Scientist: The target is a DUF3060 domain-containing protein from Mycobacterium sp., with this sequence: MQWSTPCRAVAAAAVAIAFASAAGAPSGHAKNGDTHITGEGVEETVDCNGATLLVDGTRNTVNALGTCWAVSVMGSGHTVVADNVIHDITVYGSNESVFFKNGDPVVWDRGRELGMTNRISHVGS

The starting minibinder is: MPEWMEKRWKEYVKLAEKKSKKYGGLSLKEALEFAMEGWAKYRDNPDISPEDAFEEYYKEVKANQ

This is the structural model for those sequences.
């Protein structure tokens, strides 16, 4: 059974596999529009291309190049490093780390409301 | 924030509340972690519900303690 997901991220472990197998062509698998990473312990480098980065699963590491409109993370143990985030960062879960080099996004830590620990920090530059 | 993630988060919280009550030594935070870890591990199985995934993962963790 799948919970409804607009970008069908749960429908295919192949989505995460495709991103991993395309390490030499980041623009080739980062489609116009939102990027959805679903996986368990995967490492991905993506170009947000002005859209939203969505990370789901557990223990994924995502290097988000370019400009992200927003970053939303759900699960546990994720690490996201983003070049630039414009609008917002939302974290659902625990032990998530989201670092942004540029931008002044609104930060919503939904896990902290339930006593979970997450780290969302401006870093660098 | 995407509406589907907010909806999924609320569903995780409801499941976690149910399980925290069912398993009296399980905090809401721990139950939520089991819910998310269980779903991540078992979601590729088309016959498994989020509640079933929780229970399978919970049993697995307890068996290894």
């Amino acid at each position: 059974m799948q919970w409804s997901t607009p970008c069908r991220a749960v429908a295919a472990a192949a989505v995460a596999i495709a991103f991993a197998s395309a390490a030499g062509a980041p623009s080739g698998h980062a489609k116009n529009g939102d990027t959805h990473i679903t996986g368990e312990g995967v490492e991905e480098t993506v170009d947000c291309n002005g859209a939203t980065l969505l990370v789901d699963g557990t223990r994924n590491t995502v290097n988000a190049l370019g400009t992200c409109w927003a970053v939303s993370v759900m699960g546990s143990g994720h690490t996201v490093v983003a070049d630039n985030v414009i609008h917002d960062i939302t974290v659902y879960g625990s032990n998530e780390s989201v670092f942004f080099k540029n931008g002044d996004p609104v930060v919503w830590d939904r896990g902290r409301e339930l006593g979970m620990t997450n780290r969302i920090s401006h870093v660098g530059s | 924030m995407p509406e589907w993630m907010e909806k999924r988060w609320k569903e995780y919280v409801k499941l976690a509340e149910k399980k925290s009550k069912k398993y009296g030594g399980l905090s809401l935070k721990e139950a939520l972690e089991f819910a998310m870890e269980g779903w991540a591990k078992y979601r590729d199985n088309p016959d498994i519900s989020p509640e079933d995934a929780f229970e399978e993962y919970y049993k697995e963790v307890k068996a290894n303690q």

Colleague: All the structures and changes in binding here are predictions, not measurements.

Scientist: The first design swaps E11→Q in the binder's first helix, where the glutamate only grazes target W3. What happens?

Colleague: No real change is expected, so the starting binder remains the template on which swaps are made. The glutamine rests against W3, but that contact and the lost charge seem to matter little here.

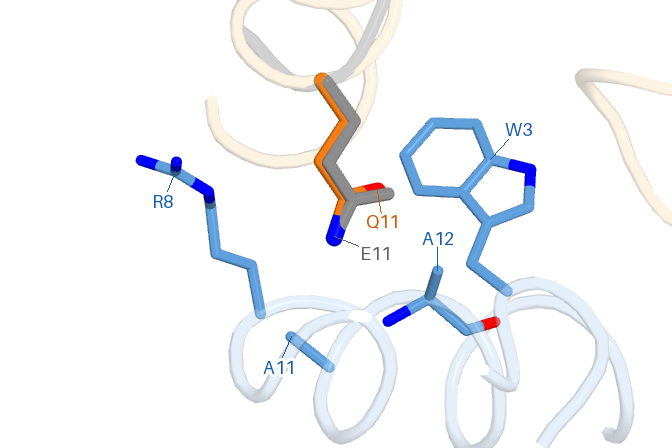
E11→Q near target W3 and R8, with the old side chain in gray, the new one in orange and target residues in blue. Only one of the repeated predictions is pictured each time, with dashes for its possible hydrogen bonds; only those that persist from model to model count as bonds in the text.

Scientist: What about D47→G, at a loop position with no lasting target contact?

Colleague: Predicted binding stays about level, and the swap is left out. Glycine makes no steady contact either.

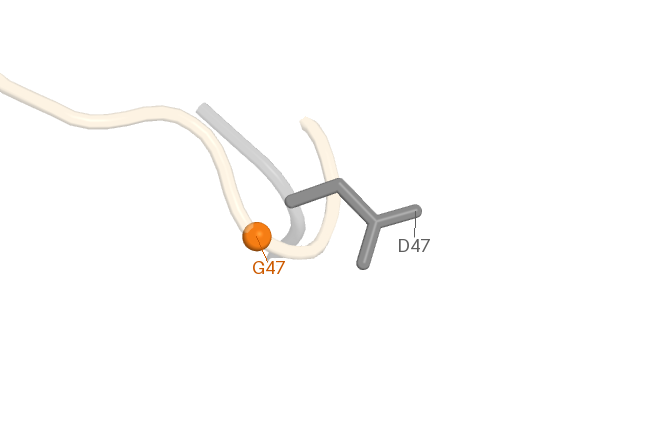
D47→G, with no target residue near enough to draw.

Scientist: Next come M1→L, E6→Q and Y12→D. M1 lies against target T90 and W108, E6 hydrogen-bonds to target Y92 and forms a salt bridge with R110, and Y12 leans on target W3 and M74.

Colleague: That set is expected to hurt badly. Leucine keeps methionine's partners, but Q6 loses the salt bridge and only skims Y92, D12 leaves the target, and the binder shifts. Removing either the charge pair or the aromatic ring could be responsible.

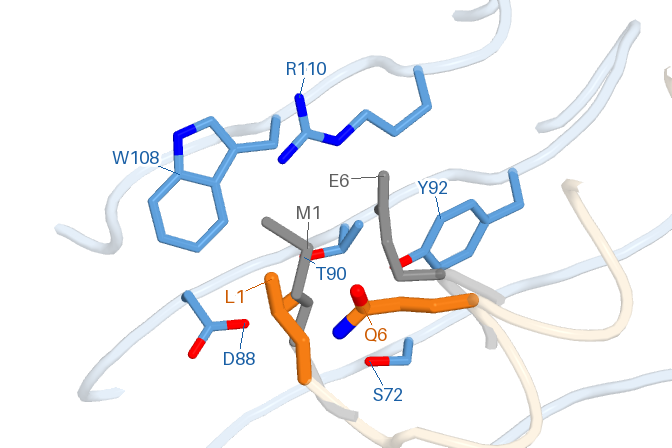
M1→L and E6→Q beside target T90, Y92, W108 and R110.

Scientist: And M5→Y, E33→H and R43→W? M5 nestles among target L54, S72, M74 and Y92. In the second helix, E33 hydrogen-bonds to target S94 and touches M116, while R43 pairs with target E40.

Colleague: Together they are expected to hurt. Y5 adds a hydrogen bond to the backbone of target V55, but H33 loses the S94 bond, W43 trades its salt bridge for contact with target A13, and the binder moves. The lost polar pairings may outweigh the gain, though no swap can be singled out.

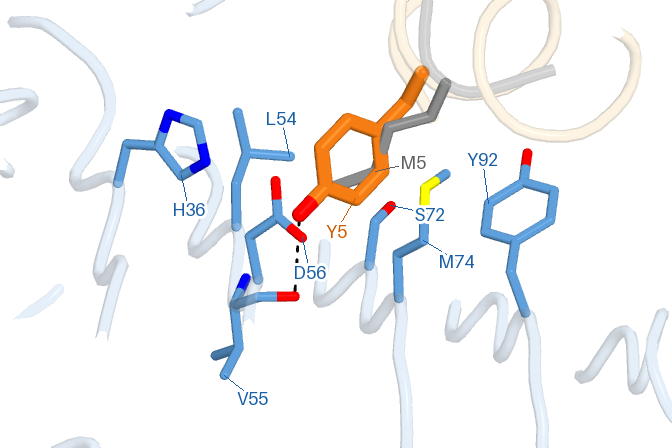
M5→Y among target L54, V55, S72, M74 and Y92.

Scientist: Suppose we combine M5→F and R43→K, at those same sites, with M36→Q. M36 lies over target G75 and G93.

Colleague: The combination is expected to hurt a great deal. F5 keeps methionine's neighbours, Q36 hydrogen-bonds to the backbone of target G75 but leaves G93, and K43 loses the salt bridge. The binder shifts again. A rigid ring at position 5 or a polar group at 36 may fit poorly, but their effects can't be separated.

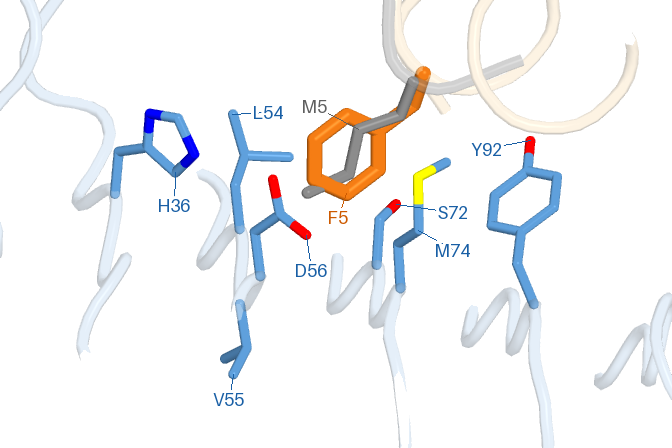
M5→F among target L54, D56, S72, M74 and Y92.

Scientist: What does M1→S do alone, replacing the methionine against target T90 and W108?

Colleague: It is expected to help, and this design becomes the template. Serine gives up W108, keeps T90 and hydrogen-bonds to target Y92. A small polar residue probably suits these hydroxyl-bearing neighbours better than a long, oily one.

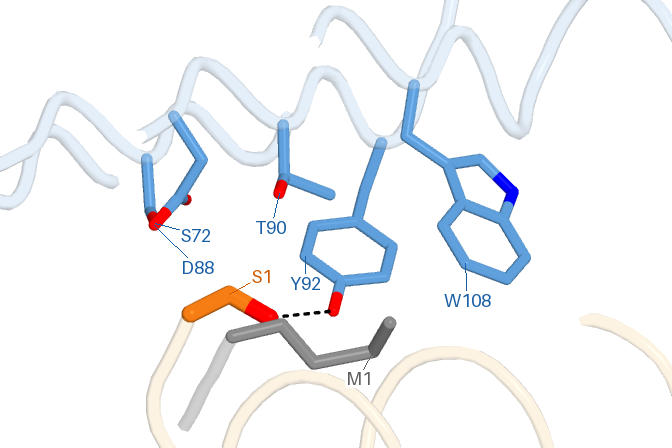
M1→S near target T90, Y92 and W108.

Scientist: Now take E11→Q, K18→A and L32→V. In this template E11 touches target M1 and W3, K18 has no steady partner, and L32 meets target M116.

Colleague: These are expected to help as well, and all three join S1 in the template. Q11 lies against target I17 and F19 and hydrogen-bonds to the backbone of target A18. The binder's A18 brushes target V15, and V32 reaches target L114 as well as M116. Better packing against these hydrophobic residues is a plausible reason. E11→Q made no difference alone earlier, so the credit belongs to the set.

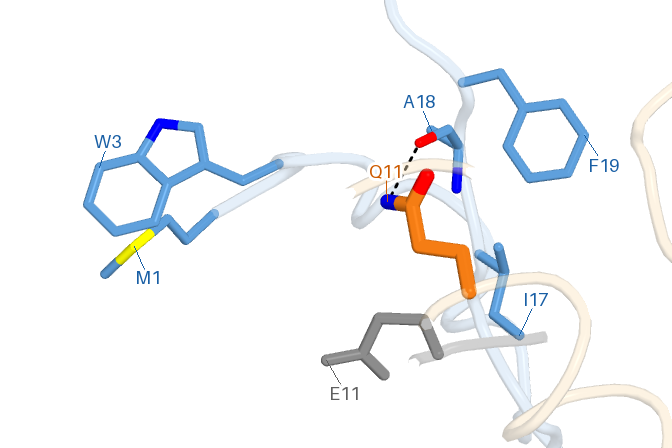
E11→Q with target M1, W3, I17, A18 and F19.

Scientist: How about R8→Q, V13→I and R43→K? Both binder arginines now form salt bridges with target D56. R8 also touches target F19 and M74, R43 touches target T38, and V13 just reaches target L114.

Colleague: The prediction hardly moves, so the template stands. Q8 retains F19 and M74, I13 settles against L114, and K43 turns to target G24. Neither Q8 nor K43 pairs with D56, so those bridges may be dispensable, or the new packing may compensate.

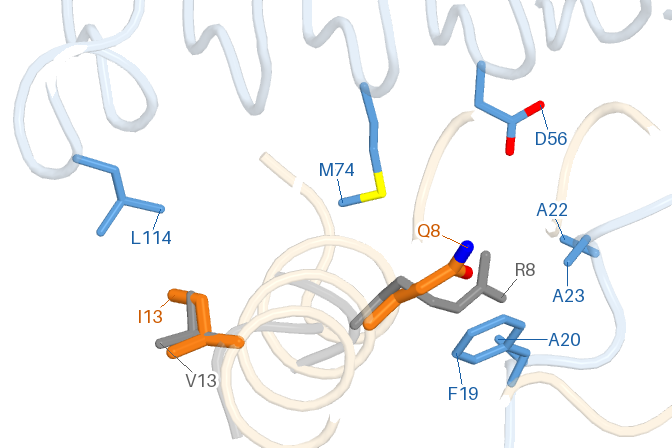
R8→Q and V13→I with target F19, D56, M74 and L114.

Scientist: Consider W9→Y, K29→I and E33→Y. W9 spans target Y92, G93, R110, G111, L114 and M116. K29 rests on target G115 and M116, and E33 hydrogen-bonds to target S94.

Colleague: This design is expected to hurt severely. Y9 lets go of G93, G111 and M116, Y33 loses the S94 bond, and the binder shifts, although I29 keeps lysine's partners. Tyrosine may be too small for the tryptophan's site, but the other swaps could contribute.

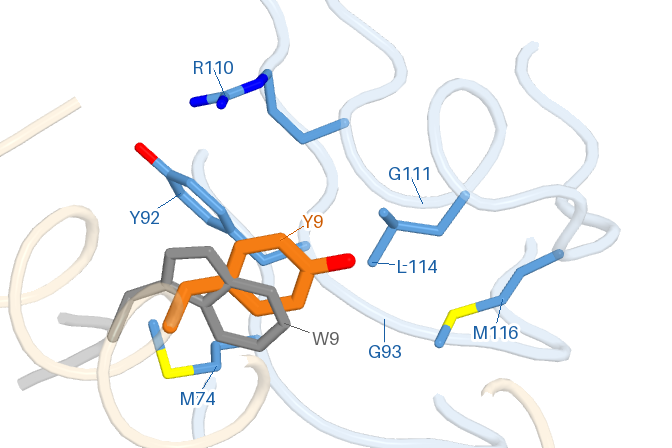
W9→Y amid target Y92, G93, R110, G111, L114 and M116.

Scientist: What of L15→F, in the first helix? The leucine makes only glancing contact with target I17.

Colleague: It is expected to hurt heavily. Phenylalanine has no steady target contact, but losing such a faint touch doesn't explain so large a drop.

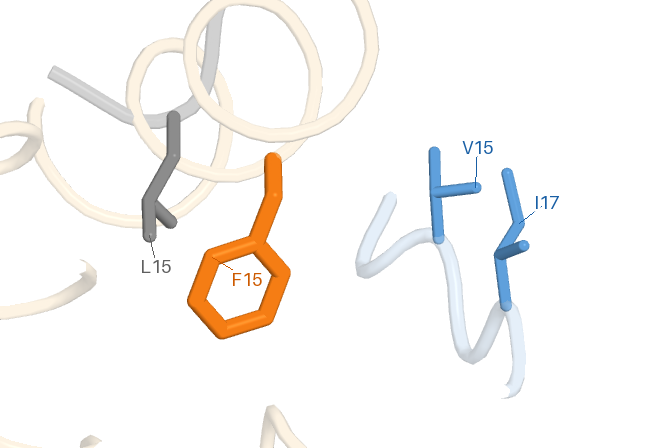
L15→F near target V15 and I17.

Scientist: And a smaller residue in place of that leucine, L15→A?

Colleague: That too is expected to hurt a lot. Alanine also loses touch with the target, and the binder repositions. Since both larger and smaller side chains fare poorly, leucine may support the binder's own helix packing, though that is an inference.

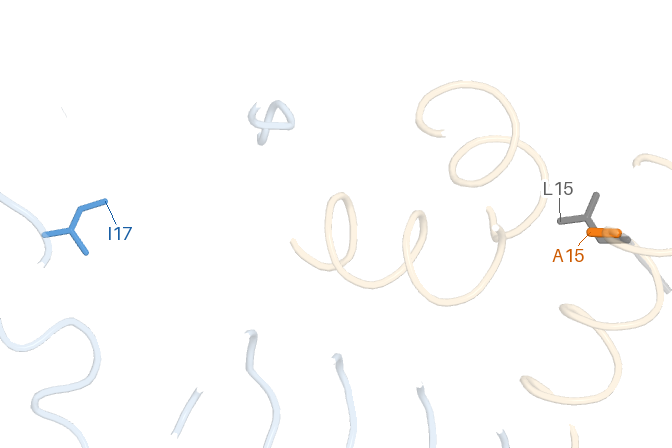
L15→A near target I17.

Scientist: What about M36→A, shortening the side chain over target G75 and G93?

Colleague: Expect it to hurt greatly. Alanine reaches G75 but not G93. The binder shifts, its V32 leaves target L114, and its E37 loses a hydrogen bond to target S76. Glycines have no side chain, so the binder probably needs methionine's length to fill the space above them. That would also fit the earlier design with glutamine here, which lost G93 too.

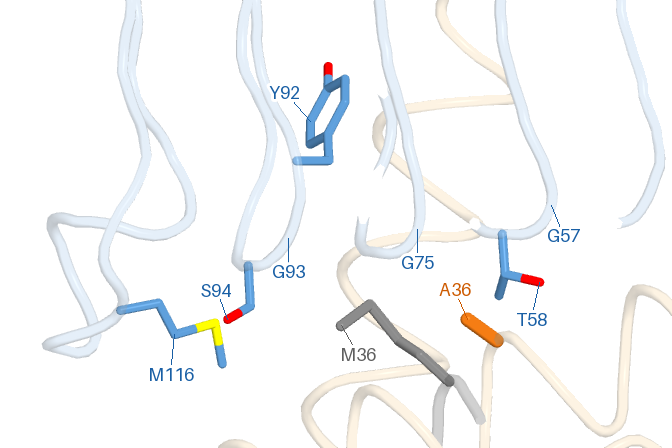
M36→A with target G75, G93 and their neighbours.

Scientist: R43→E reverses a charge. The arginine touches target T38 and pairs with D56.

Colleague: The reversal is expected to hurt. Glutamate loses both partners and forms a salt bridge with the target's R8 instead. A negative charge probably sits poorly near the acidic D56, whereas the design with lysine here held level even without that pairing.

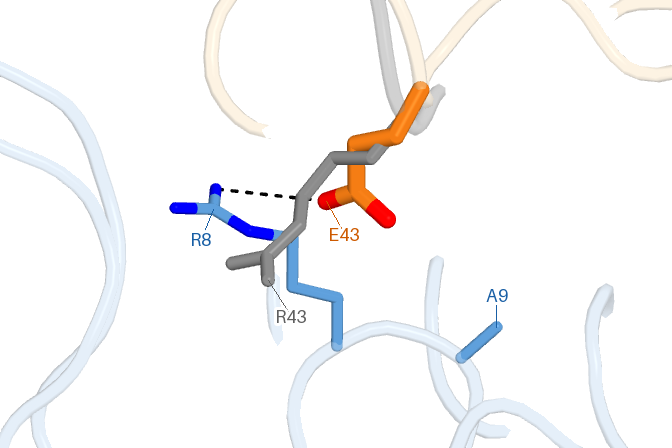
R43→E near target R8 and A9.

Scientist: Then A40→V, where the alanine sits against target G57?

Colleague: It is expected to make little difference, and the template keeps alanine. Valine additionally touches target E40 and T58, while the binder's R8 loses its bridge to target D56. There seems to be room for more bulk, without a net gain.

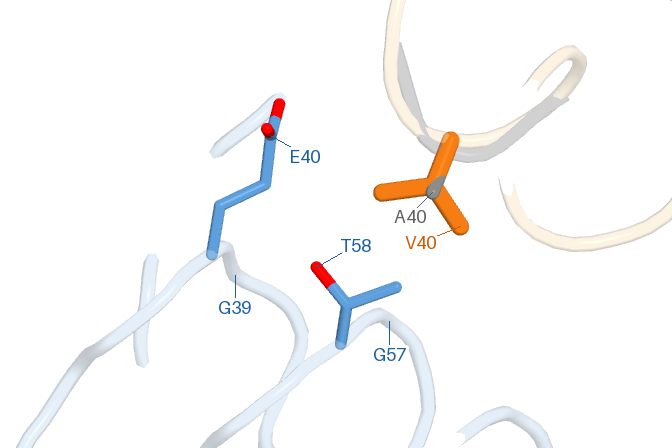
A40→V beside target E40, G57 and T58.

Scientist: In the third helix, how does E51→P fare? The glutamate scarcely reaches target V15.

Colleague: It comes out about even in the prediction and isn't adopted. Proline only brushes target V15 and I17. It often disrupts helices, but is probably tolerated this close to the start of one.

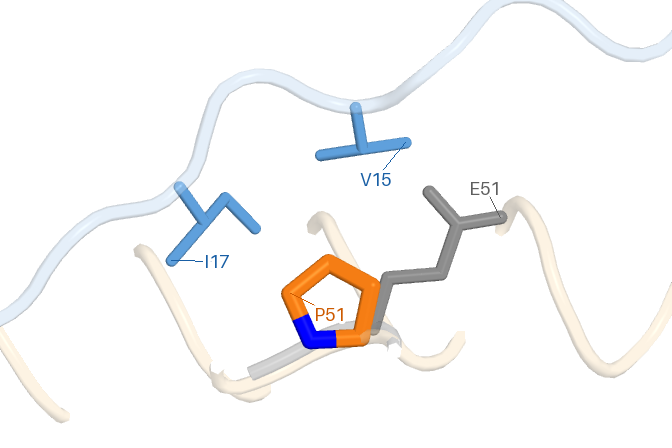
E51→P near target V15 and I17.

Scientist: What about Q11→R? The glutamine lies against target I17 and F19 and bonds to the backbone of target A18.

Colleague: This swap is expected to hurt. Arginine gives up those partners, instead touching target W3 and hydrogen-bonding to the backbone of target Q2. In this template, a shorter, neutral side chain seems better suited to the hydrophobic stretch around target F19.

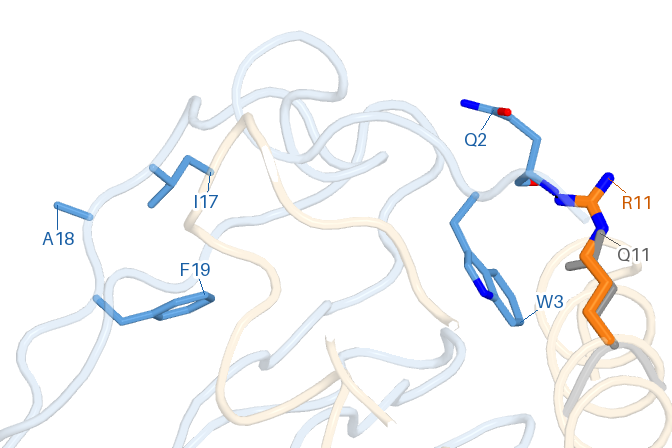
Q11→R with target Q2, W3, I17, A18 and F19.

Scientist: And P2→N, where the proline rests on target L54?

Colleague: No appreciable change is expected, so proline stays. Asparagine still touches L54. The binder's S1 loses its hydrogen bond to target Y92 but bonds through its backbone to target D88 and T90, which may be an even trade.

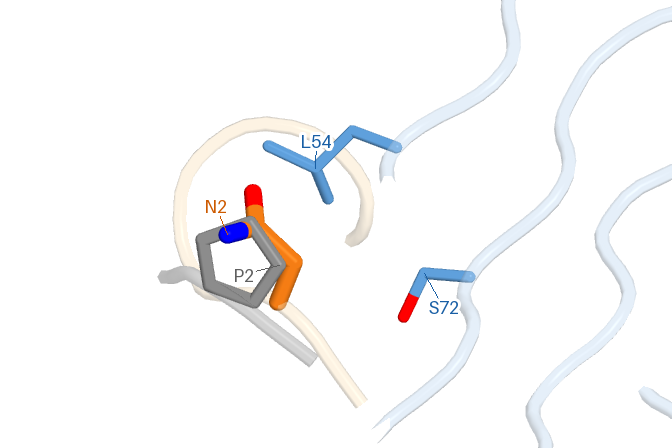
P2→N beside target L54 and S72.

Scientist: Does K14→R matter? The lysine leans on target I17.

Colleague: It is expected neither to help nor to hurt, and the template is unchanged. Arginine keeps the charge and only skims target V15 and I17, suggesting that this contact contributes little.

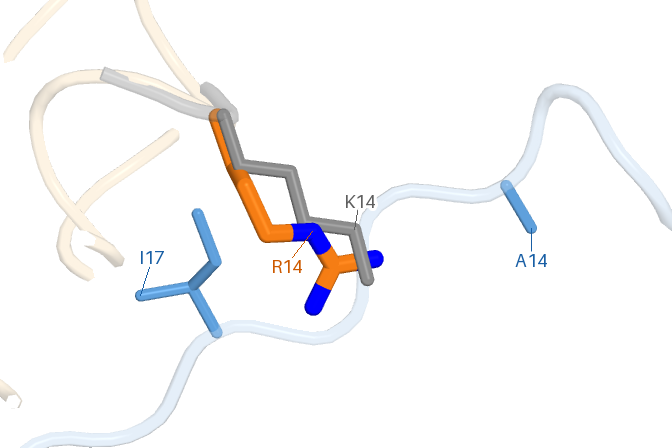
K14→R near target A14 and I17.

Scientist: How about R8→K, W9→H and E51→A? R8 touches target F19 and M74 and pairs with D56, W9 fills its broad site between target Y92 and M116, and E51 grazes target V15.

Colleague: They are expected to hurt substantially. K8 keeps D56 and M74 but loses F19, A51 has no steady contact, and the binder shifts. H9 holds only target Y92 and R110. As with tyrosine, the smaller ring is the likeliest cause, though neither replacement for W9 appears alone.

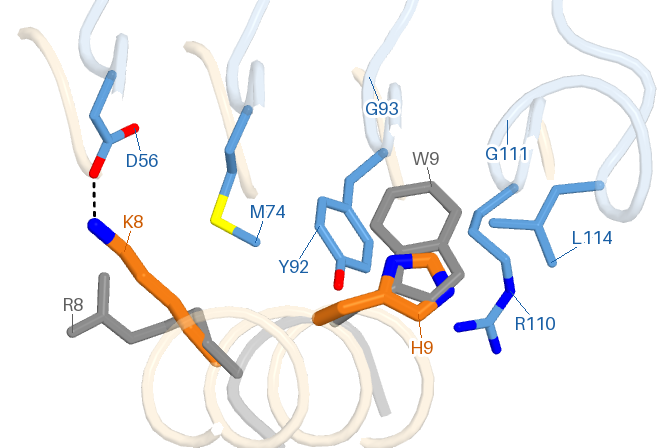
W9→H and R8→K with target D56, M74, Y92, R110 and L114.

Scientist: Which design is best overall?

Colleague: The template carrying M1→S, E11→Q, K18→A and L32→V. It is predicted to bind far better than the start, and its interface is modelled with confidence. Its sequence is: SPEWMEKRWKQYVKLAEAKSKKYGGLSLKEAVEFAMEGWAKYRDNPDISPEDAFEEYYKEVKANQ

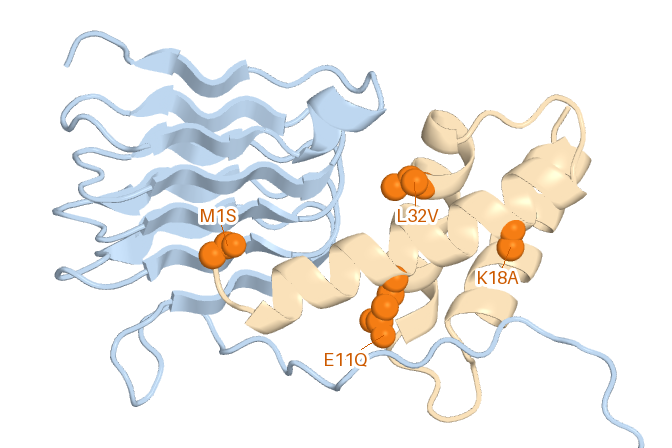
The final complex, with the target in pale blue, the binder in pale orange and the side chains that differ from the start as orange spheres.

Scientist: So what does this target want from a binder?

Colleague: The predictions favor a hydrophobic centre, with a long methionine at 36 over target G75 and G93, a large tryptophan at 9 between target Y92 and M116, and V32 against target L114 and M116. M5 and Y12 cover target M74. Of these, only M36 is supported by a lone swap.

Around that centre, they favor a small polar residue at 1 near target T90 and Y92, glutamine at 11 beside target I17 and F19, and a positive residue at 43. The best design also keeps acidic E6, E33 and E37 facing target R110, S94 and R59, respectively. Leucine at 15 appears important despite its slight target contact, while positions 2, 14, 40, 47 and 51 tolerate the swaps tried.

The predictions argue against shortening M36, replacing L15, or putting arginine at 11 or glutamate at 43. Less certainly, because those swaps come in groups, they also disfavor smaller rings at 9, aromatic rings at 5, and removing the acids at 6 and 33.